Biochemist: What surface does the binder cover on this DUF429 domain-containing protein from Nanoarchaeota?

The target sequence is MDNILGLDLSAKEKNKTGYFYIKDNVNYGILHKDKDIINLIKEVGFKFVFIDAPVSYEYPYRIEERLLYKEGFKPLPLSIKSMKALYERTNYIMGQLKDIKFIETFPRAVEKILKLKYEYFDHIFRYKDIYDAYLAFLSGLFYINNKYKKYGELVLPKLDP

The starting minibinder is MELPKPSKALLKLAKENPKRFREMWDAFIKAKSIDEAREVKRTYPGLEGLSEAEVMDLAVNVINAQIYRQRGESAEAFRRFLRRRQ

Computed backbone of the complex, before any changes:
Amino acid sequence: MDNILGLDLSAKEKNKTGYFYIKDNVNYGILHKDKDIINLIKEVGFKFVFIDAPVSYEYPYRIEERLLYKEGFKPLPLSIKSMKALYERTNYIMGQLKDIKFIETFPRAVEKILKLKYEYFDHIFRYKDIYDAYLAFLSGLFYINNKYKKYGELVLPKLDP
Amino acid sequence: MELPKPSKALLKLAKENPKRFREMWDAFIKAKSIDEAREVKRTYPGLEGLSEAEVMDLAVNVINAQIYRQRGESAEAFRRFLRRRQ
Repeated sequence: MDNILGLDLSAKEKNKTGYFYIKDNVNYGILHKDKDIINLIKEVGFKFVFIDAPVSYEYPYRIEERLLYKEGFKPLPLSIKSMKALYERTNYIMGQLKDIKFIETFPRAVEKILKLKYEYFDHIFRYKDIYDAYLAFLSGLFYINNKYKKYGELVLPKLDP
Repeated sequence: MELPKPSKALLKLAKENPKRFREMWDAFIKAKSIDEAREVKRTYPGLEGLSEAEVMDLAVNVINAQIYRQRGESAEAFRRFLRRRQ
């Protein structure tokens, strides 16, 4: 699991981006700039980045949003300006990195599946952005253990046989 | 969606055999593949009554325990977390 980064990307550098990974110890925090996010990934050396951001673009929404909607979740469509901006930022970051698999996940679904809540961690993480990055990391844990389901290219944990 | 109930097994293992719990934890942290994760389950026979879903939920709680410990939370605070997660 030491090759997995959980990332909760925001649309703009002025806003918080949460990160979470385990390498000897639990490591988490907030970043803002694209350069700092890219440098974290390069310097720590991840194989997988599980990200709360669209890794593809389709107007007005993708199969991922449609399938999550069928599951009772309400993802924002890419027709929304901020979601398009979030995709553009994600695409730029991915383009600056080689040999790294970016996998989309959805923390609101992960927390429901795993029965986790931010309030279990708010005295530890301080920011929901970090908690959401932890949920993205947990999707990565389930992925490397072959305990996942795809919704388009979006990955969620699977706990049933 | 119903989740497995591994919190009792985690709590029982941690209370009754802390050394074996730490050995299991170290093995889970080091696991980089499905085959390595299956080896951890096979190596710790106290877990053989758990489904793969229950082993995965146990792994989540082992990570949660590390988050709490690294922050300096008490064993009681972690036990309260386990009860709330149910």

Structural biologist: A largely hydrophobic patch, formed by helical residues such as F121, I124, Y134, L138 and F142 and strand residues F20, I22 and V26. The binder's fourth helix lies across it, and its fifth sits beside target residues L114 to F121. All structures and binding changes here come from a prediction model's assessment of each interface, not from measurement.

Biochemist: Is the V60->A mutant predicted to bind worse?

Structural biologist: Yes, far worse. Binder V60, in the fourth helix, rests against target L138 and F142. With alanine the model cannot place the binder reliably, which suggests that a lone methyl group underfills this hydrophobic site.

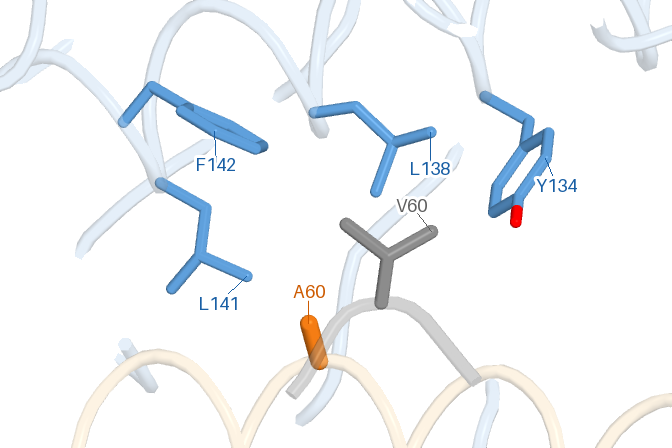
V60->A near target Y134, L138, L141 and F142, with the old side chain gray, the new one orange and target residues blue. These views use one predicted model apiece and draw its polar contacts as dashes; the description keeps to bonds found in a majority of the models.

Biochemist: Which way does predicted binding move with Q86->W?

Structural biologist: Hardly at all. The binder's terminal glutamine has no lasting contact, and tryptophan only grazes target K115, so its large ring probably stays exposed.

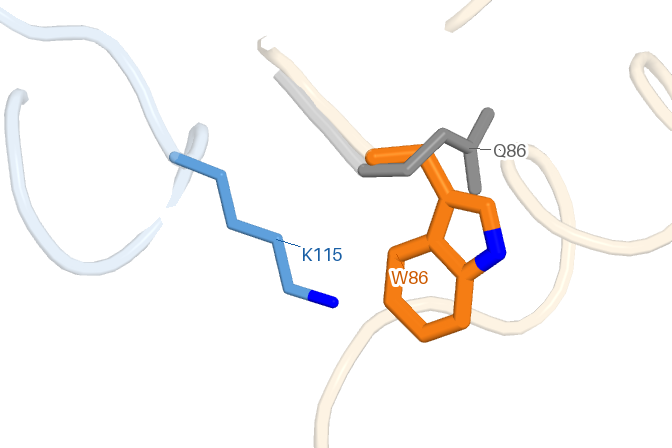
Q86->W beside target K115.

Biochemist: How does Y68->G compare with the parent in modelled affinity?

Structural biologist: It falls far short. Y68, in the binder's fourth helix, hydrogen bonds to the backbone of target Y120 and lies against F121, H123 and I124. The mutant has no dependable docking arrangement. Glycine removes both ring and hydroxyl, and may also loosen the helix.

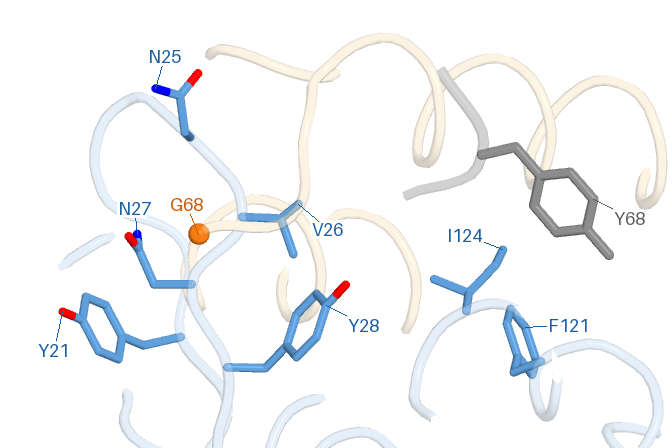
Y68->G laid onto the parent's pose, with target residues including V26, Y28, F121 and I124.

Biochemist: What would you anticipate from K32->A/Q66->L/I67->L/R85->L?

Structural biologist: A steep predicted decline, with the binder's placement uncertain. In the parent, loop residue K32 brushes target M1, Q66 meets V26, and I67 nestles among F20, V26, F121, I124, F125 and Y134. R85, in the fifth helix, hydrogen bonds to the target's L114 backbone and lies along K115, L116 and Y120. Leucine could fit poorly at 67 or 85, but no single substitution can be blamed.

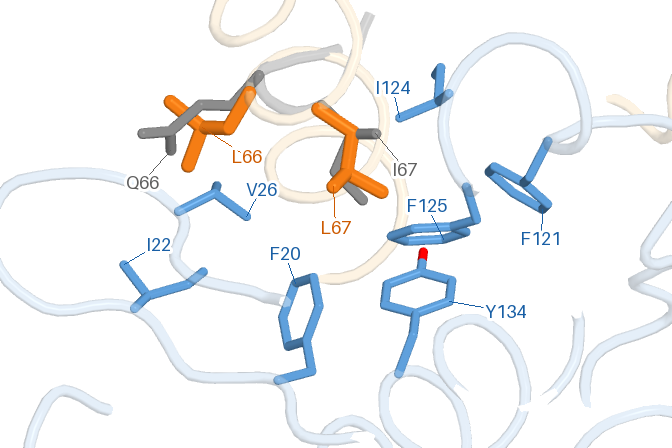
I67->L and Q66->L among target F20, I22, V26, F121, I124, F125 and Y134.

Biochemist: Should we expect M56->K to weaken binding?

Structural biologist: Yes, severely. M56, in the binder's fourth helix, fits against target L141, F142, N145 and K147. No convincing complex emerges with lysine, plausibly because it brings a positive charge against hydrophobic side chains and another lysine.

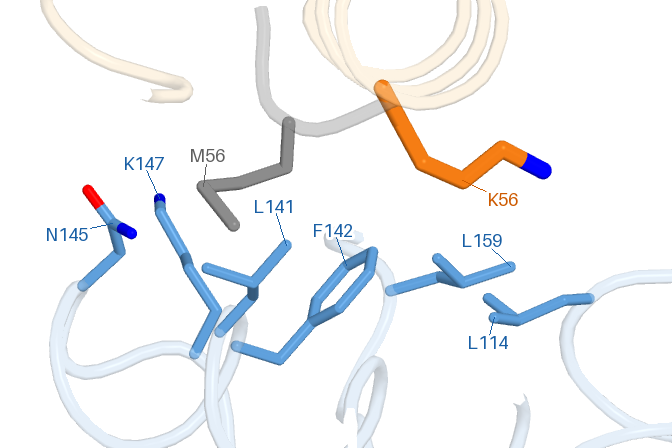
M56->K with target residues including L141, F142, N145 and K147.

Biochemist: Does computed binding go up or down with R71->Q?

Structural biologist: Neither, to speak of. Both side chains touch target I124 from the binder's fourth helix, and glutamine adds a hydrogen bond to Y28. Arginine's charge seems dispensable, and the new bond brings no evident gain.

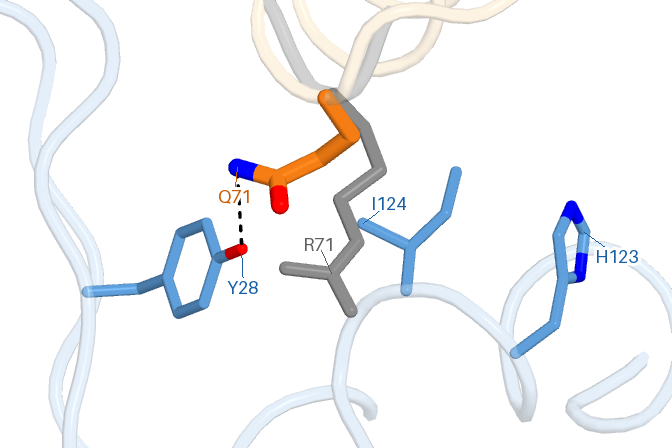
R71->Q near target Y28, H123 and I124.

Biochemist: Where does R85->Y stand against the parent?

Structural biologist: Far below it in predicted affinity. Tyrosine loses arginine's bond to the target's L114 backbone and only skims L116 and Y120. Binder F81 also parts from target L116 and F121, so the rigid ring may unsettle the fifth helix's fit.

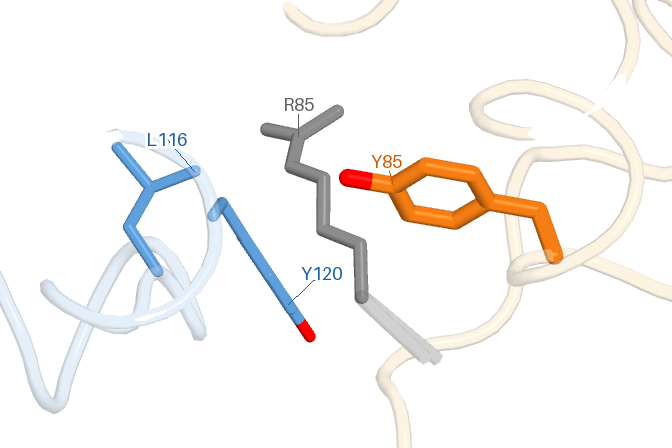
R85->Y near target L116 and Y120, with the old binder laid onto the new pose.

Biochemist: What outcome would you expect from N64->S?

Structural biologist: A predicted improvement, making this the new parent. Like asparagine, serine touches target F121 and hydrogen bonds to Y134 from the fourth helix. Binder V60 now reaches target L116 and binder E73 reaches I124, while binder L3 leaves L114 and L159, and R85 leaves Y120. The smaller polar side chain may let the helix settle more snugly.

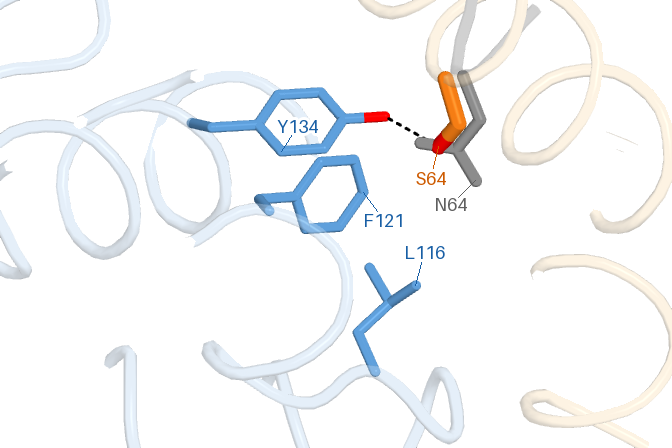
N64->S with target L116, F121 and Y134.

Biochemist: Will R85->W bind worse in the model?

Structural biologist: Yes, much worse. Tryptophan lies against target L114 and K115 but gives up the L114 backbone bond and the L116 contact. Binder R84 loses its backbone bond to target Y120, and M56 separates from K147. The bulky ring seems to disturb its neighbours.

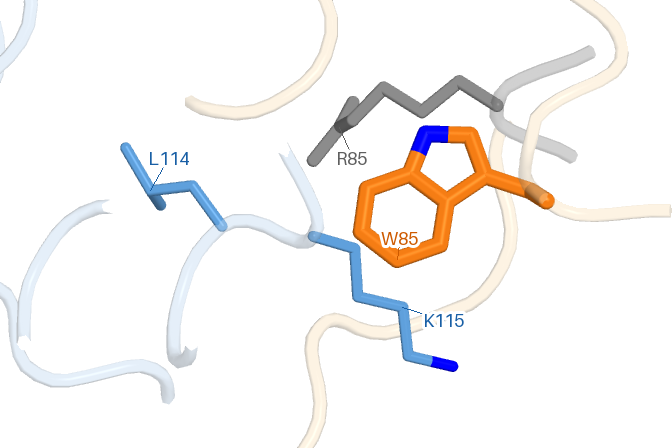
R85->W beside target L114 and K115, with the old binder laid onto the new pose.

Biochemist: In which direction does L3->W shift predicted binding?

Structural biologist: It stays about level. In the binder's N-terminal loop, leucine touches target K115, whereas tryptophan touches L159. One peripheral contact apparently substitutes for another.

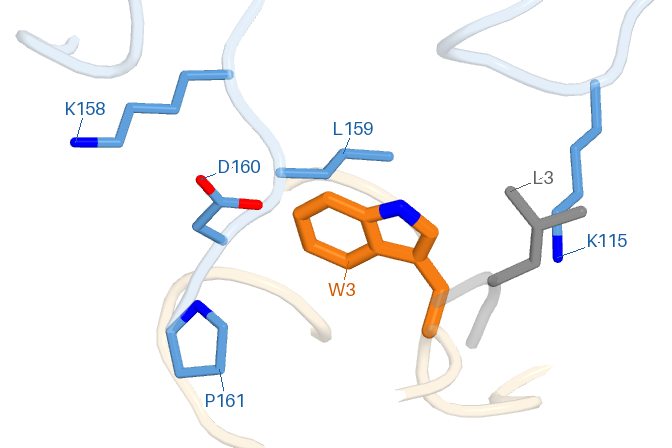
L3->W near target K115, L159 and D160, with the old binder laid onto the new pose.

Biochemist: How does R85->Y compare now that the parent carries S64?

Structural biologist: It is predicted to fall far short again. Tyrosine keeps the bond to the target's L114 backbone but loses K115 and L116. Binder R84 loses its backbone bond to target Y120, and Y68 leaves H123; new contacts from binder L3 and I63 do not compensate. The L114 bond alone thus seems insufficient, and arginine's long, flexible shape probably matters too.

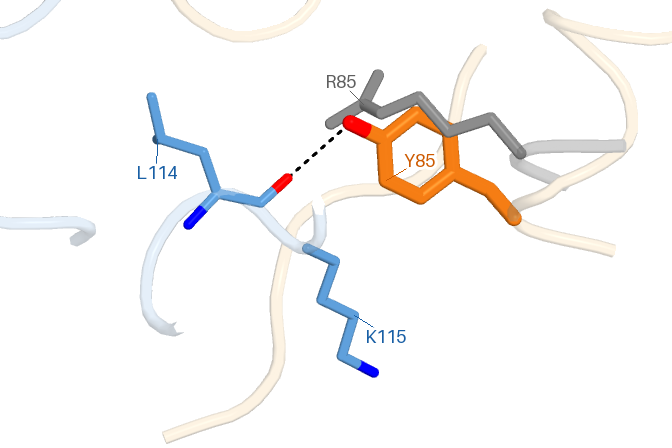
R85->Y beside target L114 and K115, with the old binder laid onto the new pose.

Biochemist: What do you anticipate for P4->I?

Structural biologist: Essentially no predicted change. In this parent, neither residue at this binder loop position stays in touch with the target, so isoleucine likely has nothing to bury against.

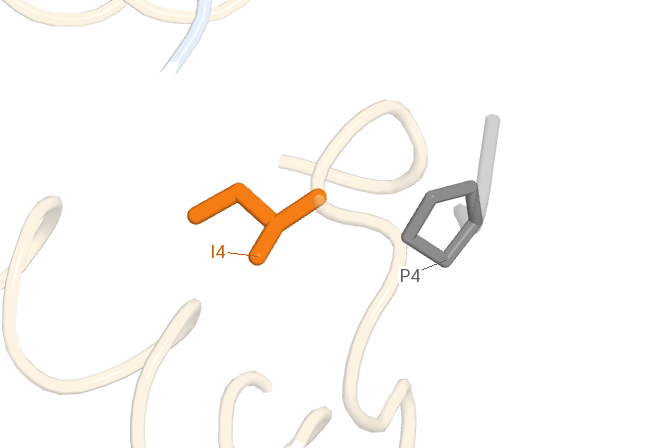
P4->I, with the old binder laid onto the new pose and no target residue close enough to draw.

Biochemist: Is L3->F/Q66->G/I67->V/R85->K expected to bind worse?

Structural biologist: Yes, by a wide margin. Binder F3 keeps target K115, but G66 scarcely reaches V26, and the shorter V67 loses F121 and Y134. K85 retains L116 without K115 or the L114 bond, and binder M56 leaves target L141. Packing thins in several places, so the cause cannot be isolated.

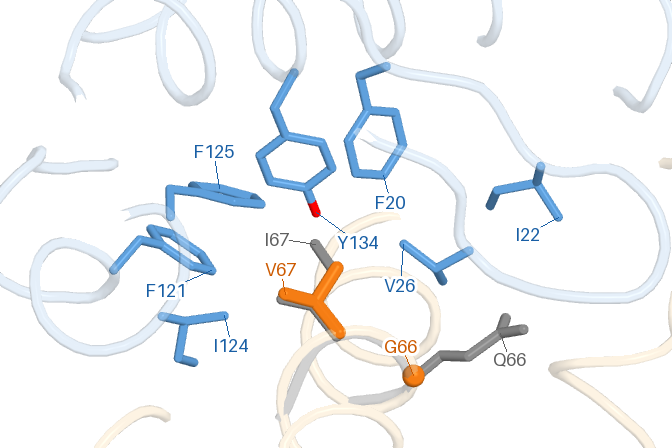
I67->V and Q66->G with target residues including F20, V26, F121 and Y134.

Biochemist: Which way does predicted binding go with P4->T/W25->F/Q70->N/E73->M?

Structural biologist: Upward, and all four carry forward. Binder positions 4 and 25 have no stable target contact before or after. N70, in the fourth helix, still touches target V26 but lacks glutamine's bond to its backbone. Loop residue M73 meets target I124, as glutamate did, and may suit that hydrophobic partner better. Yet binder Q66 and I67 lose V26, and Y68 loses H123. The contacts do not clearly explain the gain, and no one substitution earns the credit.

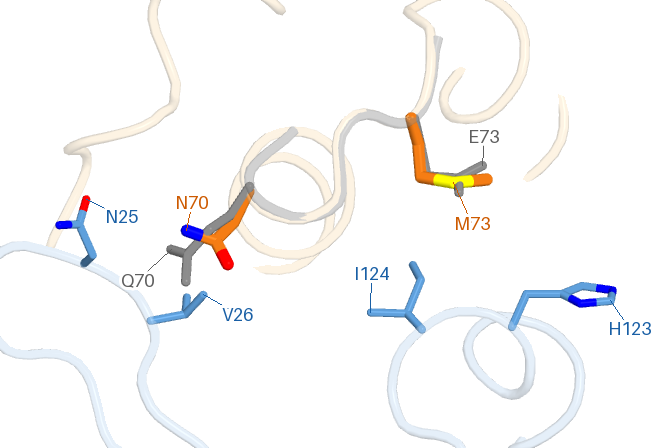
Q70->N and E73->M near target N25, V26, H123 and I124.

Biochemist: How does N70->R compare with that parent in computed affinity?

Structural biologist: It falls short. Arginine touches target V26 just as asparagine does, and binder Q66 regains V26, so the contacts leave the decline unexplained. A long, charged side chain may be awkward here.

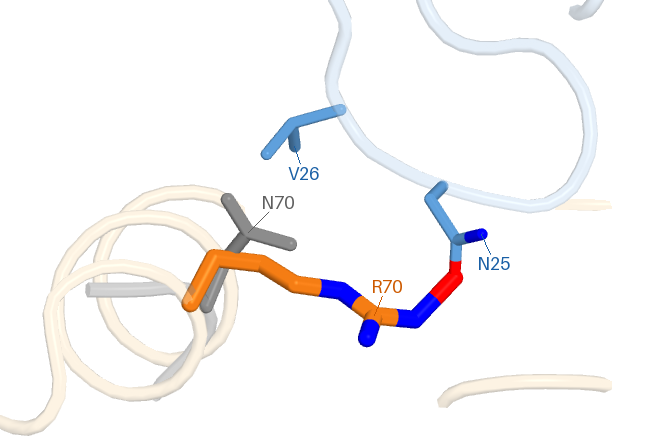
N70->R beside target N25 and V26.

Biochemist: What would you expect from K41->F?

Structural biologist: A large predicted improvement, so it joins the parent. Neither side chain, in the binder's third helix, makes a sustained target contact. However, the second helix engages: binder R22 hydrogen bonds to the target's D24 backbone, and F28 and I29 rest on target M1. Meanwhile binder M56 loses K147 and N70 loses V26. Phenylalanine may act indirectly, by repacking the binder.

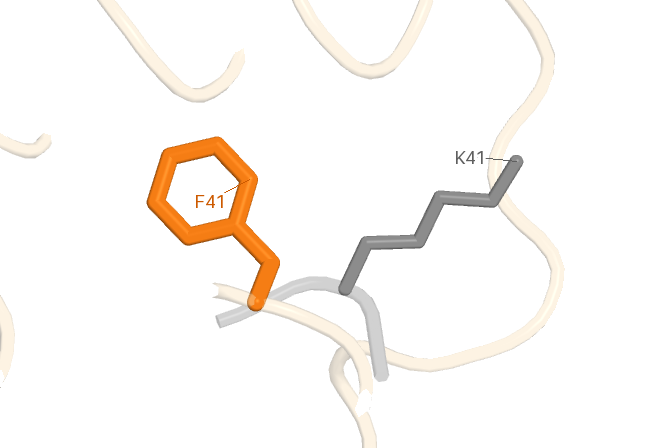
K41->F, with no target residue close enough to draw.

Biochemist: Is F28->L/I34->A/A53->K/V60->R predicted to bind worse?

Structural biologist: Yes, far worse, with no trustworthy placement. In the parent, binder F28 touches target M1, I34 lies against N145 and K147, and A53 just reaches L159 and D160. V60 sits among L116, L138 and F142. Burying arginine there looks costly, though the other substitutions could contribute.

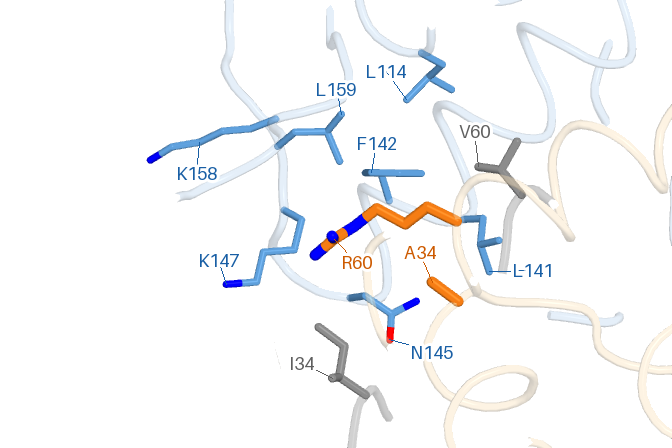
V60->R and I34->A laid onto the parent's pose, with target residues including L141, F142, N145 and K147.

Biochemist: Which design is best overall, and what does this target want?

Structural biologist: The one carrying P4->T/W25->F/K41->F/N64->S/Q70->N/E73->M. It has a confidently modelled interface and is predicted to bind far better than the start.

Its sequence is MELTKPSKALLKLAKENPKRFREMFDAFIKAKSIDEAREVFRTYPGLEGLSEAEVMDLAVNVISAQIYRNRGMSAEAFRRFLRRRQ

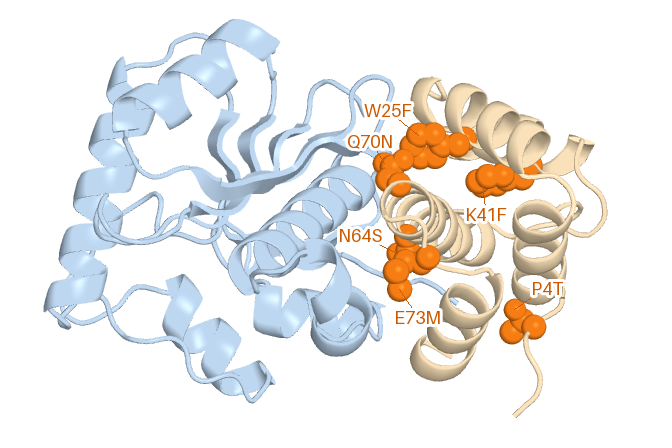
The whole final complex, with the target pale blue, the binder pale orange and side chains that differ from the start as orange spheres.

Structural biologist: The predictions favor a closely fitted fourth helix, with hydrophobic M56 and V60 against the target's helical patch around F142, and Y68 supplying a ring and a hydrogen bond near Y120. Binder I67 fills the aromatic cluster, though it is never varied alone. They prefer small, polar serine at 64 for bonding to target Y134, and arginine at 85 along L114 to L116. Phenylalanine at 41 appears to help from outside the interface, while binder positions 3, 4, 71 and 86 tolerate the substitutions tried. They argue against shrinking 60 or 68, putting lysine at 56 or arginine at 70, and replacing R85 with a bulky aromatic ring.